# Reading a minibinder's interface with a MULE transposase domain

The target was a MULE transposase domain-containing protein from the grass family, Poaceae: MAWRAKQKALEWRFGTYKDSYHHLPCLLELLQSRNLGTIIDIGDYQDENGDRILQRAFWSFGCMIEAFQHCRPVLYVDGTFLTGMYKGQLLTCIGVDANNMVVPIAFAFVESENVESWLWFLPLIKRAVVCDRLNVCVLQDWHSGLARPS

The starting binder was a 68-residue miniprotein: MRRFLRFFGFDLEEIFELLFEMKEEAFEILFKIYSKKGDGESEEKKEKLEEAYNEQRSEFKEIYDIFN

Backbone model:
Amino acid sequence: MAWRAKQKALEWRFGTYKDSYHHLPCLLELLQSRNLGTIIDIGDYQDENGDRILQRAFWSFGCMIEAFQHCRPVLYVDGTFLTGMYKGQLLTCIGVDANNMVVPIAFAFVESENVESWLWFLPLIKRAVVCDRLNVCVLQDWHSGLARPS
Amino acid sequence: MRRFLRFFGFDLEEIFELLFEMKEEAFEILFKIYSKKGDGESEEKKEKLEEAYNEQRSEFKEIYDIFN
């Protein structure tokens, strides 16, 4: 009895692993409704128990998309591991402004950095950020061997 | 970029903070761009940006309270 009550209290405070990822889509939808021009895309699936499991979540705030219009025609993409309760990875997309300062552009939580995740992420960047801008170069592994100041 | 990677924690509160910081950084960049120009179109965009920036603190608190 005591262990069951303790488990329920922890689930109420922090939610279960599944519950935490259900909140992220709601958070992104609220942010989109409050921030004109924001693009999101949520990928999920249903497991064998009928529960909805978050697979992927993409976002690019309207201000980030607007900022890219003033950046050099180059985007840098990369992936990194997340720790703790979220075991997936973060895909990142950054730009560089006229003063060579890093600009946050688009991001995604993905289940892993694999071919399917990149085939999902890169077209979203093209549609949401690049749009009709010509001659934009997208580079991966941009900081190999050399560190950025920021 | 290195700072962003360091802050990729694993709870919802840290995700809130990350998202808010990314928006604020983009707002600051746009504000600098529009402040350098002196034409009427840039001034109008600057005013709209200031309104959005001032609203985001209220926005963040409202959304944070929903999830906490």

The site on the target combined helices, strands and loops. One helical stretch carried Leu27, Leu31 and Arg34, and another carried Cys63, Met64 and Glu66. Nearby strands supplied the aromatic side chains of Trp59, Phe107 and Phe109.

All structures and binding effects here were computed rather than measured, and they could be mistaken. Each design made one swap in the baseline, meaning the best binder up to that point, and was compared with it.

## The binder's two helices

The first design made the swap E59N in the binder's second helix. The starting binder had no reliable modelled pose, so Glu59 had no known partners. The verdict on this variant was that it was predicted to bind the target worse. It found no dependable pose either, leaving no contacts to explain the drop.

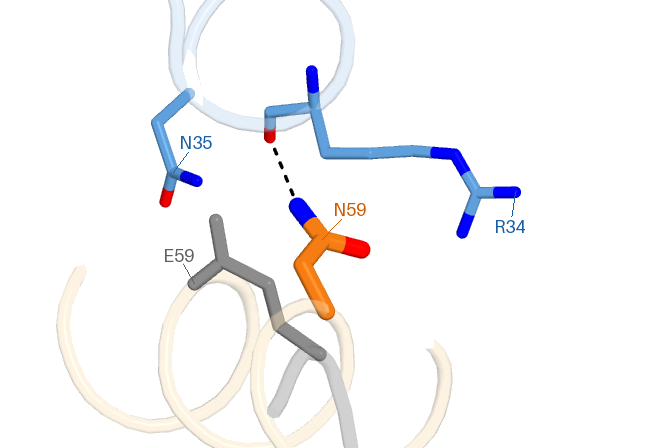
E59N near the target's Arg34 and Asn35, with the old binder laid onto the new pose, the old side chain in gray, the new one in orange and target residues in blue. In every panel, a dashed line is a polar contact in that particular model; the description keeps to bonds found in a majority of the models.

Y34W enlarged an aromatic side chain in the binder's first helix, where Tyr34 likewise had no established contacts. Applied to the baseline, the swap was predicted to disfavor binding. The pose remained uncertain, so the cause did too, and the starting sequence stayed in place.

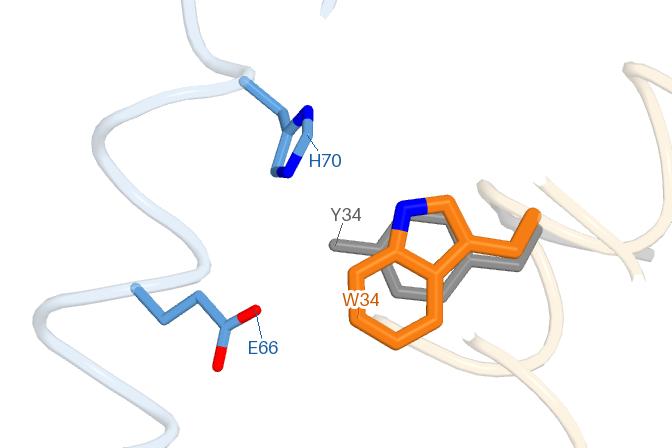
Y34W near the target's Glu66 and His70, with the old binder laid onto the new pose.

## Around the target's Trp59 and Asn35

M22Q exchanged the binder's Met22, another first-helix residue with no assignable partners, for a polar side chain of similar length. Its predicted effect on binding was an improvement, and the complex now had a credible pose. Gln22 hydrogen-bonded to the target's Trp59 and packed against its Met64 and Phe107. Glutamine can fill much of methionine's space while offering a directional hydrogen bond, which may have helped settle the binder in one orientation. This became the baseline.

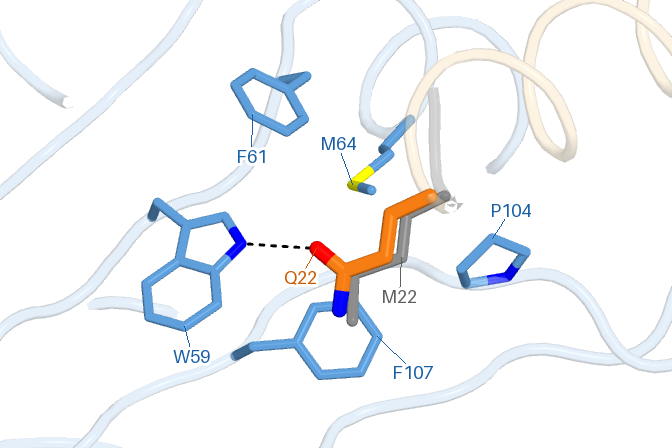
M22Q among the target's Trp59, Phe61, Met64, Pro104 and Phe107.

E59N was then tried on this new background, where the binder's Glu59 lay against the target's Arg34 and hydrogen-bonded to its Asn35. With the swap applied, predicted binding went down, and the pose became unreliable again. Asparagine is shorter and uncharged, so it may have lacked both the reach to Asn35 and the attraction to the arginine. Glu59 stayed.

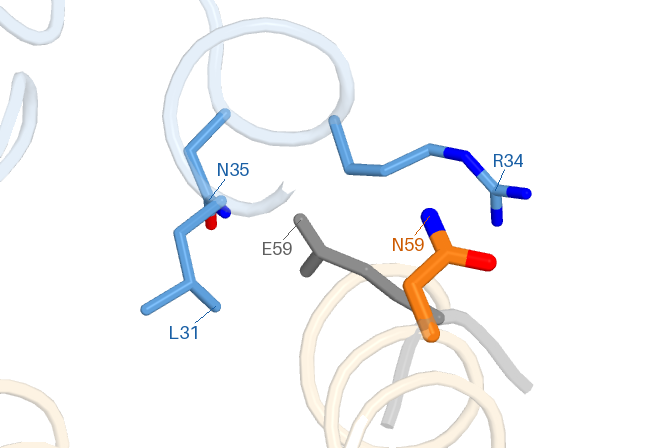
E59N beside the target's Leu31, Arg34 and Asn35.

K23R kept a positive charge in the binder's first helix, where Lys23 hydrogen-bonded to the target's Asn35 and rested on its Phe61. Set against the baseline, the variant was a far weaker binder in the prediction. No trustworthy pose survived. Arginine's broad, flat tip perhaps could not fit where lysine's slim chain and small amino group had, and Lys23 was retained.

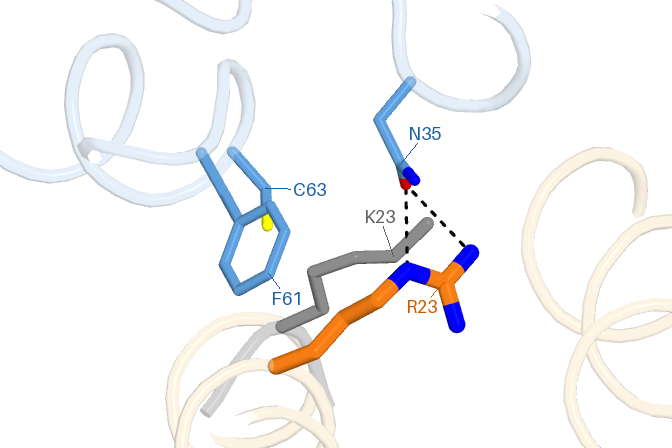
K23R with the target's Asn35, Phe61 and Cys63.

## Along the target's helices and beyond

F16L replaced a ring in the binder's first helix with a smaller, branched side chain. Phe16 had been packing against the target's Leu27. The binder with this swap was a far stronger predicted hit than the baseline. Leu16 kept the same partner, but the pose shifted: the binder's Glu62 came against the target's Arg34, while its Phe67 left the target's Leu30. A more compact hydrophobic group probably let the helices seat more comfortably. F16L joined M22Q in the baseline.

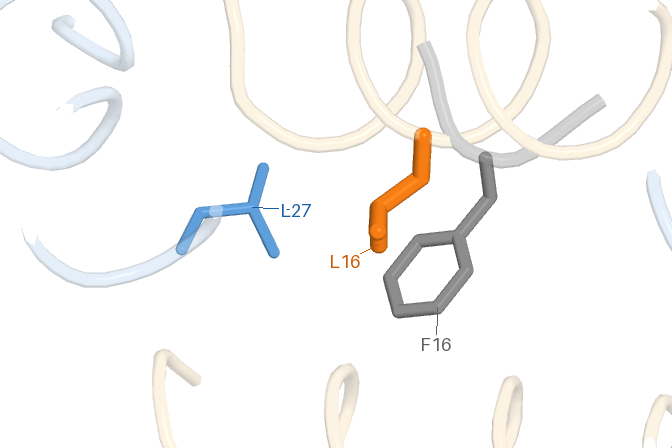
F16L next to the target's Leu27.

One position earlier, I15Q put a polar amide in place of the binder's Ile15, which only grazed the target's Leu24 and Leu27. This variant turned out to bind far worse in the model. Gln15 brushed those leucines plus the target's Ser20 and His23. The pose moved, bringing the binder's Leu5 onto the target's Thr80 and its Phe8 onto the target's Leu24 and Leu82. Those gains did not rescue it, possibly because an amide was a poor neighbor for the leucines. Ile15 stayed.

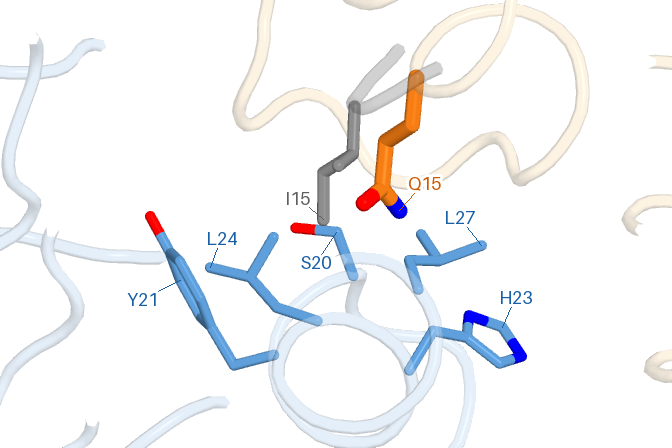
I15Q near the target's Ser20, Tyr21, His23, Leu24 and Leu27.

R57V removed a long, charged side chain from the binder's second helix, where Arg57 made no lasting contact with the target. Applied to the baseline, it was about neutral for predicted binding. Val57 found no steady partner either. In a shifted pose, the binder's Ile15 reached the target's Phe109 and its Glu62 left the target's Arg34. The position seemed to matter little to the interface, and the swap was not kept.

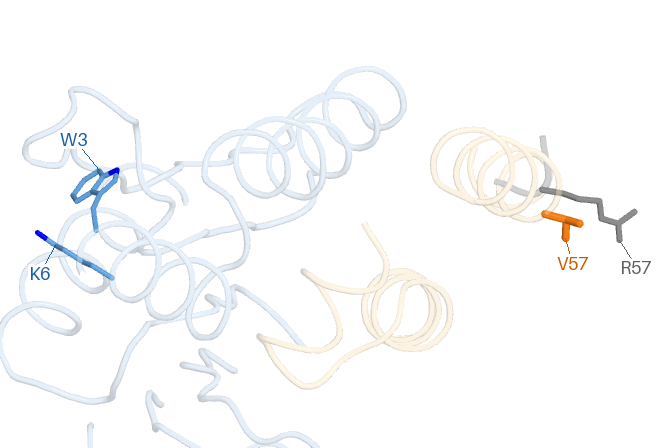
R57V with the target's Trp3 and Lys6.

F67P changed the end of the binder's second helix, where Phe67 lay across the target's His23, Cys26 and Leu27. What it did to predicted binding was reduce it sharply, leaving no convincing pose. Proline cannot cover the surface that a phenyl ring does, and it lacks the backbone hydrogen that a helix uses for bonding. Either could have been responsible, and the baseline kept Phe67.

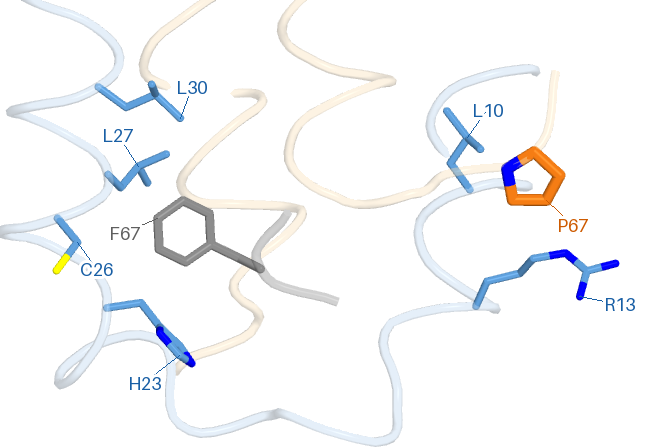
F67P laid onto the earlier design's pose, near target residues including His23, Cys26, Leu27 and Leu30.

L16H put an imidazole ring where the binder's Leu16 met the target's Leu27. With this swap, computed binding fell steeply. His16 held no stable target contact, and as the pose shifted, the binder's Glu62 lost the target's Arg34. A polar ring was probably a poor match for a leucine surface, so Leu16 remained.

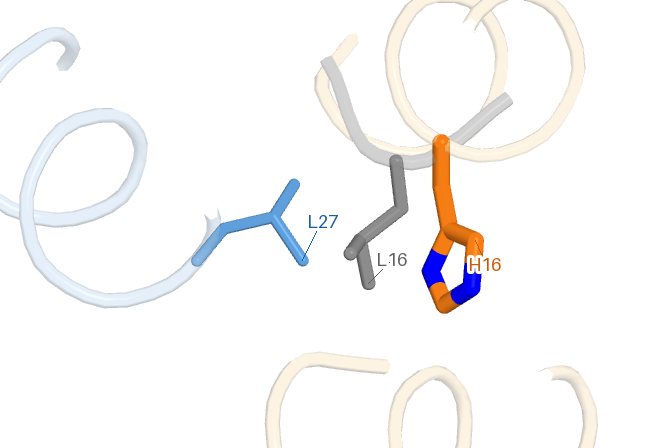
L16H beside the target's Leu27.

L30M gave the binder's first helix a longer, unbranched side chain. Its Leu30 had nestled against the target's Cys63, Glu66 and Ala67. Compared with the baseline, the variant was predicted to be a much weaker binder. Met30 kept Glu66 and Ala67 but traded Cys63 for the target's His70. The pose moved, and the binder's Glu62 again parted from the target's Arg34. Both residues are hydrophobic, so leucine's shape was the likely advantage, and it stayed.

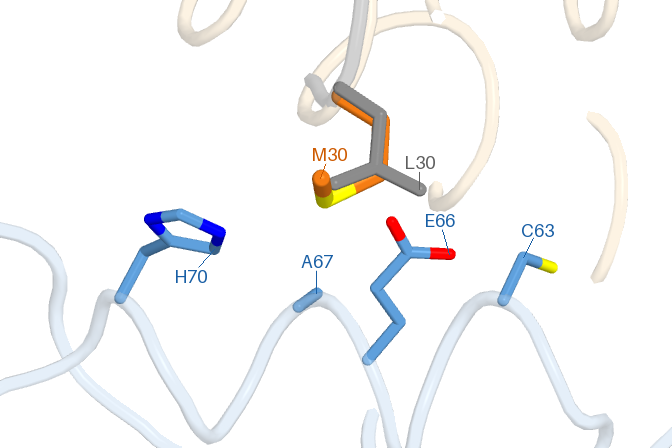
L30M against the target's Cys63, Glu66, Ala67 and His70.

L16Y tried a phenol ring in place of the binder's Leu16, the partner of the target's Leu27. This binder was a far weaker hit than the baseline, by prediction. Tyr16 still packed on Leu27, but the pose changed and the binder's Phe20 lost the target's Leu31. Leucine had now outperformed phenylalanine, histidine and tyrosine, suggesting a spot suited to a compact aliphatic group rather than a ring. The baseline was unchanged.

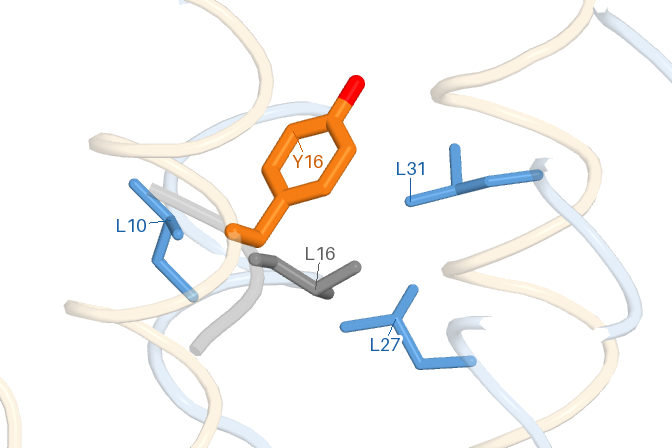
L16Y near the target's Leu10, Leu27 and Leu31.

## The target's Cys63 and the binder's N-terminal end

F27I altered the binder's first helix where Phe27 leaned on the target's Cys63. The result was a variant expected to bind the target better. Ile27 kept that contact, and in the adjusted pose the binder's Ile15 settled on the target's Phe109. Meanwhile the binder's Glu59 stopped packing on the target's Arg34, and its Phe67 left the target's His23. The contacts alone did not explain the gain, though a smaller side chain may have eased the fit. F27I was carried into the baseline.

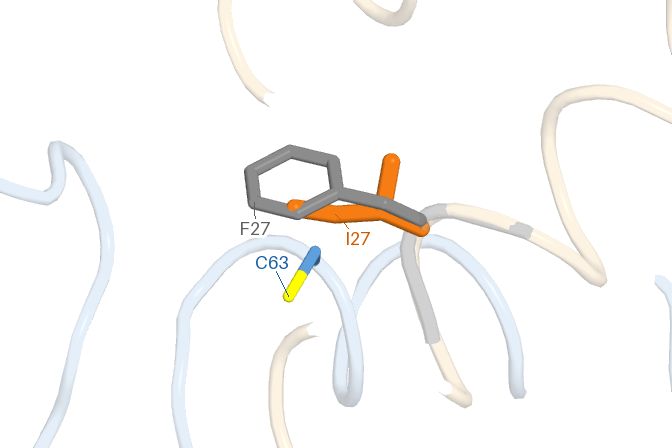
F27I beside the target's Cys63.

F7L trimmed a residue in the binder's N-terminal loop, where Phe7 rested against the target's Glu111. Made in the baseline, the swap was essentially neutral for modelled binding. The pose shifted and Leu7 had no consistent partner, suggesting that the ring's contact had been worth little. The swap was not adopted.

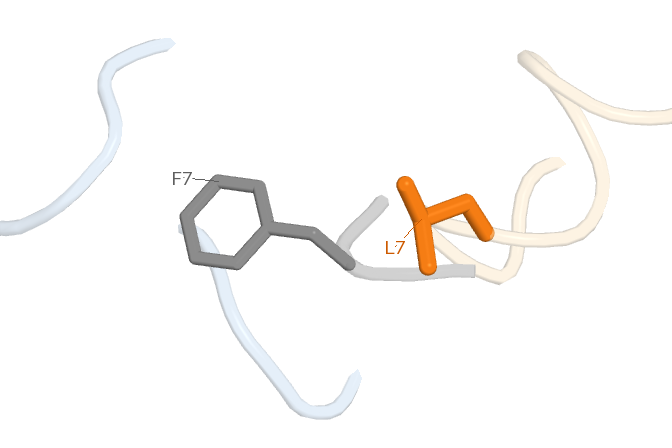
F7L, with the old binder laid onto the new pose and no target residue close enough to be drawn.

L12R introduced a charge early in the binder's first helix, where Leu12 made only glancing contact with the target's Leu27. Its computed effect was to reduce binding. Arg12 packed against the target's His23 and hydrogen-bonded to it. As the pose moved, the binder's Leu19 gained the target's Leu27, while its Phe8 lost the target's Leu54. The new bond may not have repaid the disturbance to the loop's hydrophobic packing, and Leu12 stayed.

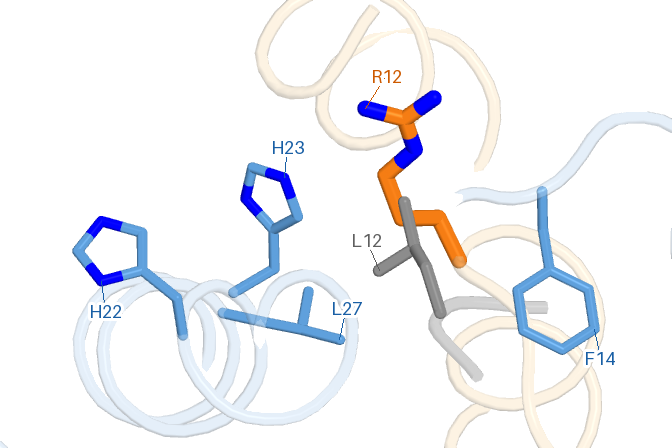
L12R near the target's Phe14, His22, His23 and Leu27.

G9D added an acidic side chain to the binder's loop at Gly9, which had no regular contact with the target. With it, predicted binding stayed about flat. Asp9 touched the target's Met85, and a shift in pose brought the binder's Phe8 onto the target's Val110. These contacts apparently brought no net benefit, so the baseline kept glycine.

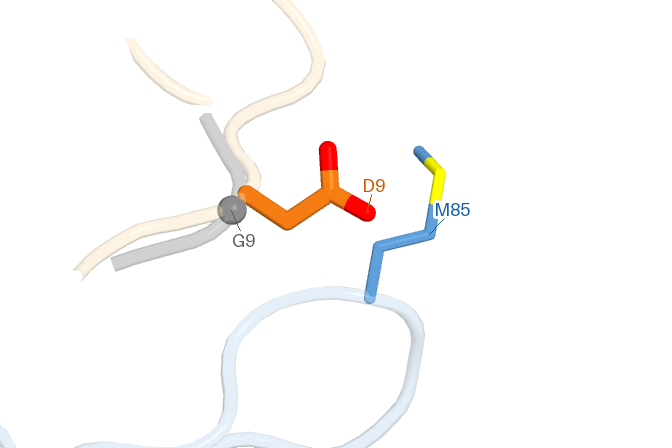
G9D next to the target's Met85.

## What this target wants

The best design carried M22Q, F16L and F27I, had a confidently modelled interface and was predicted to bind far better than the start: MRRFLRFFGFDLEEILELLFEQKEEAIEILFKIYSKKGDGESEEKKEKLEEAYNEQRSEFKEIYDIFN

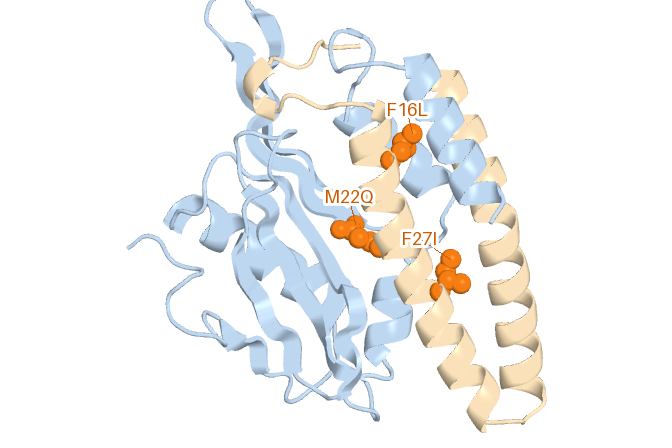
The final complex, with the target in pale blue, the binder in pale orange and the side chains that differ from the start as orange spheres.

The predictions favored a mostly hydrophobic interface built from modestly sized side chains on the binder's first helix: Leu16 against the target's Leu27, Ile27 against its Cys63, Leu30 against its Cys63, Glu66 and Ala67, and Ile15 against its Phe109. A large ring was favored at the end of the second helix, where the binder's Phe67 covered the target's Cys26, Leu27 and Leu30. In the loop, the binder's Phe8 and Phe10 also packed on the target's Phe109, although neither was varied.

The favored polar groups were precisely placed. The binder's Gln22 bonded to the target's Trp59, and its Lys23 and Glu59 both bonded to the target's Asn35. The binder's Tyr34 also hydrogen-bonded to the target's Glu66 and His70, and its Glu62, never varied, formed a salt bridge with the target's Arg34.

The swaps tried at binder positions 7, 9 and 57 made little predicted difference. Elsewhere on the binder, the predictions argued against rings at 16 and 27, glutamine at 15, arginine at 12 or 23, methionine at 30, tryptophan at 34, asparagine at 59 and proline at 67. They favored a close fit of shape and polarity over simply adding bulk or contacts.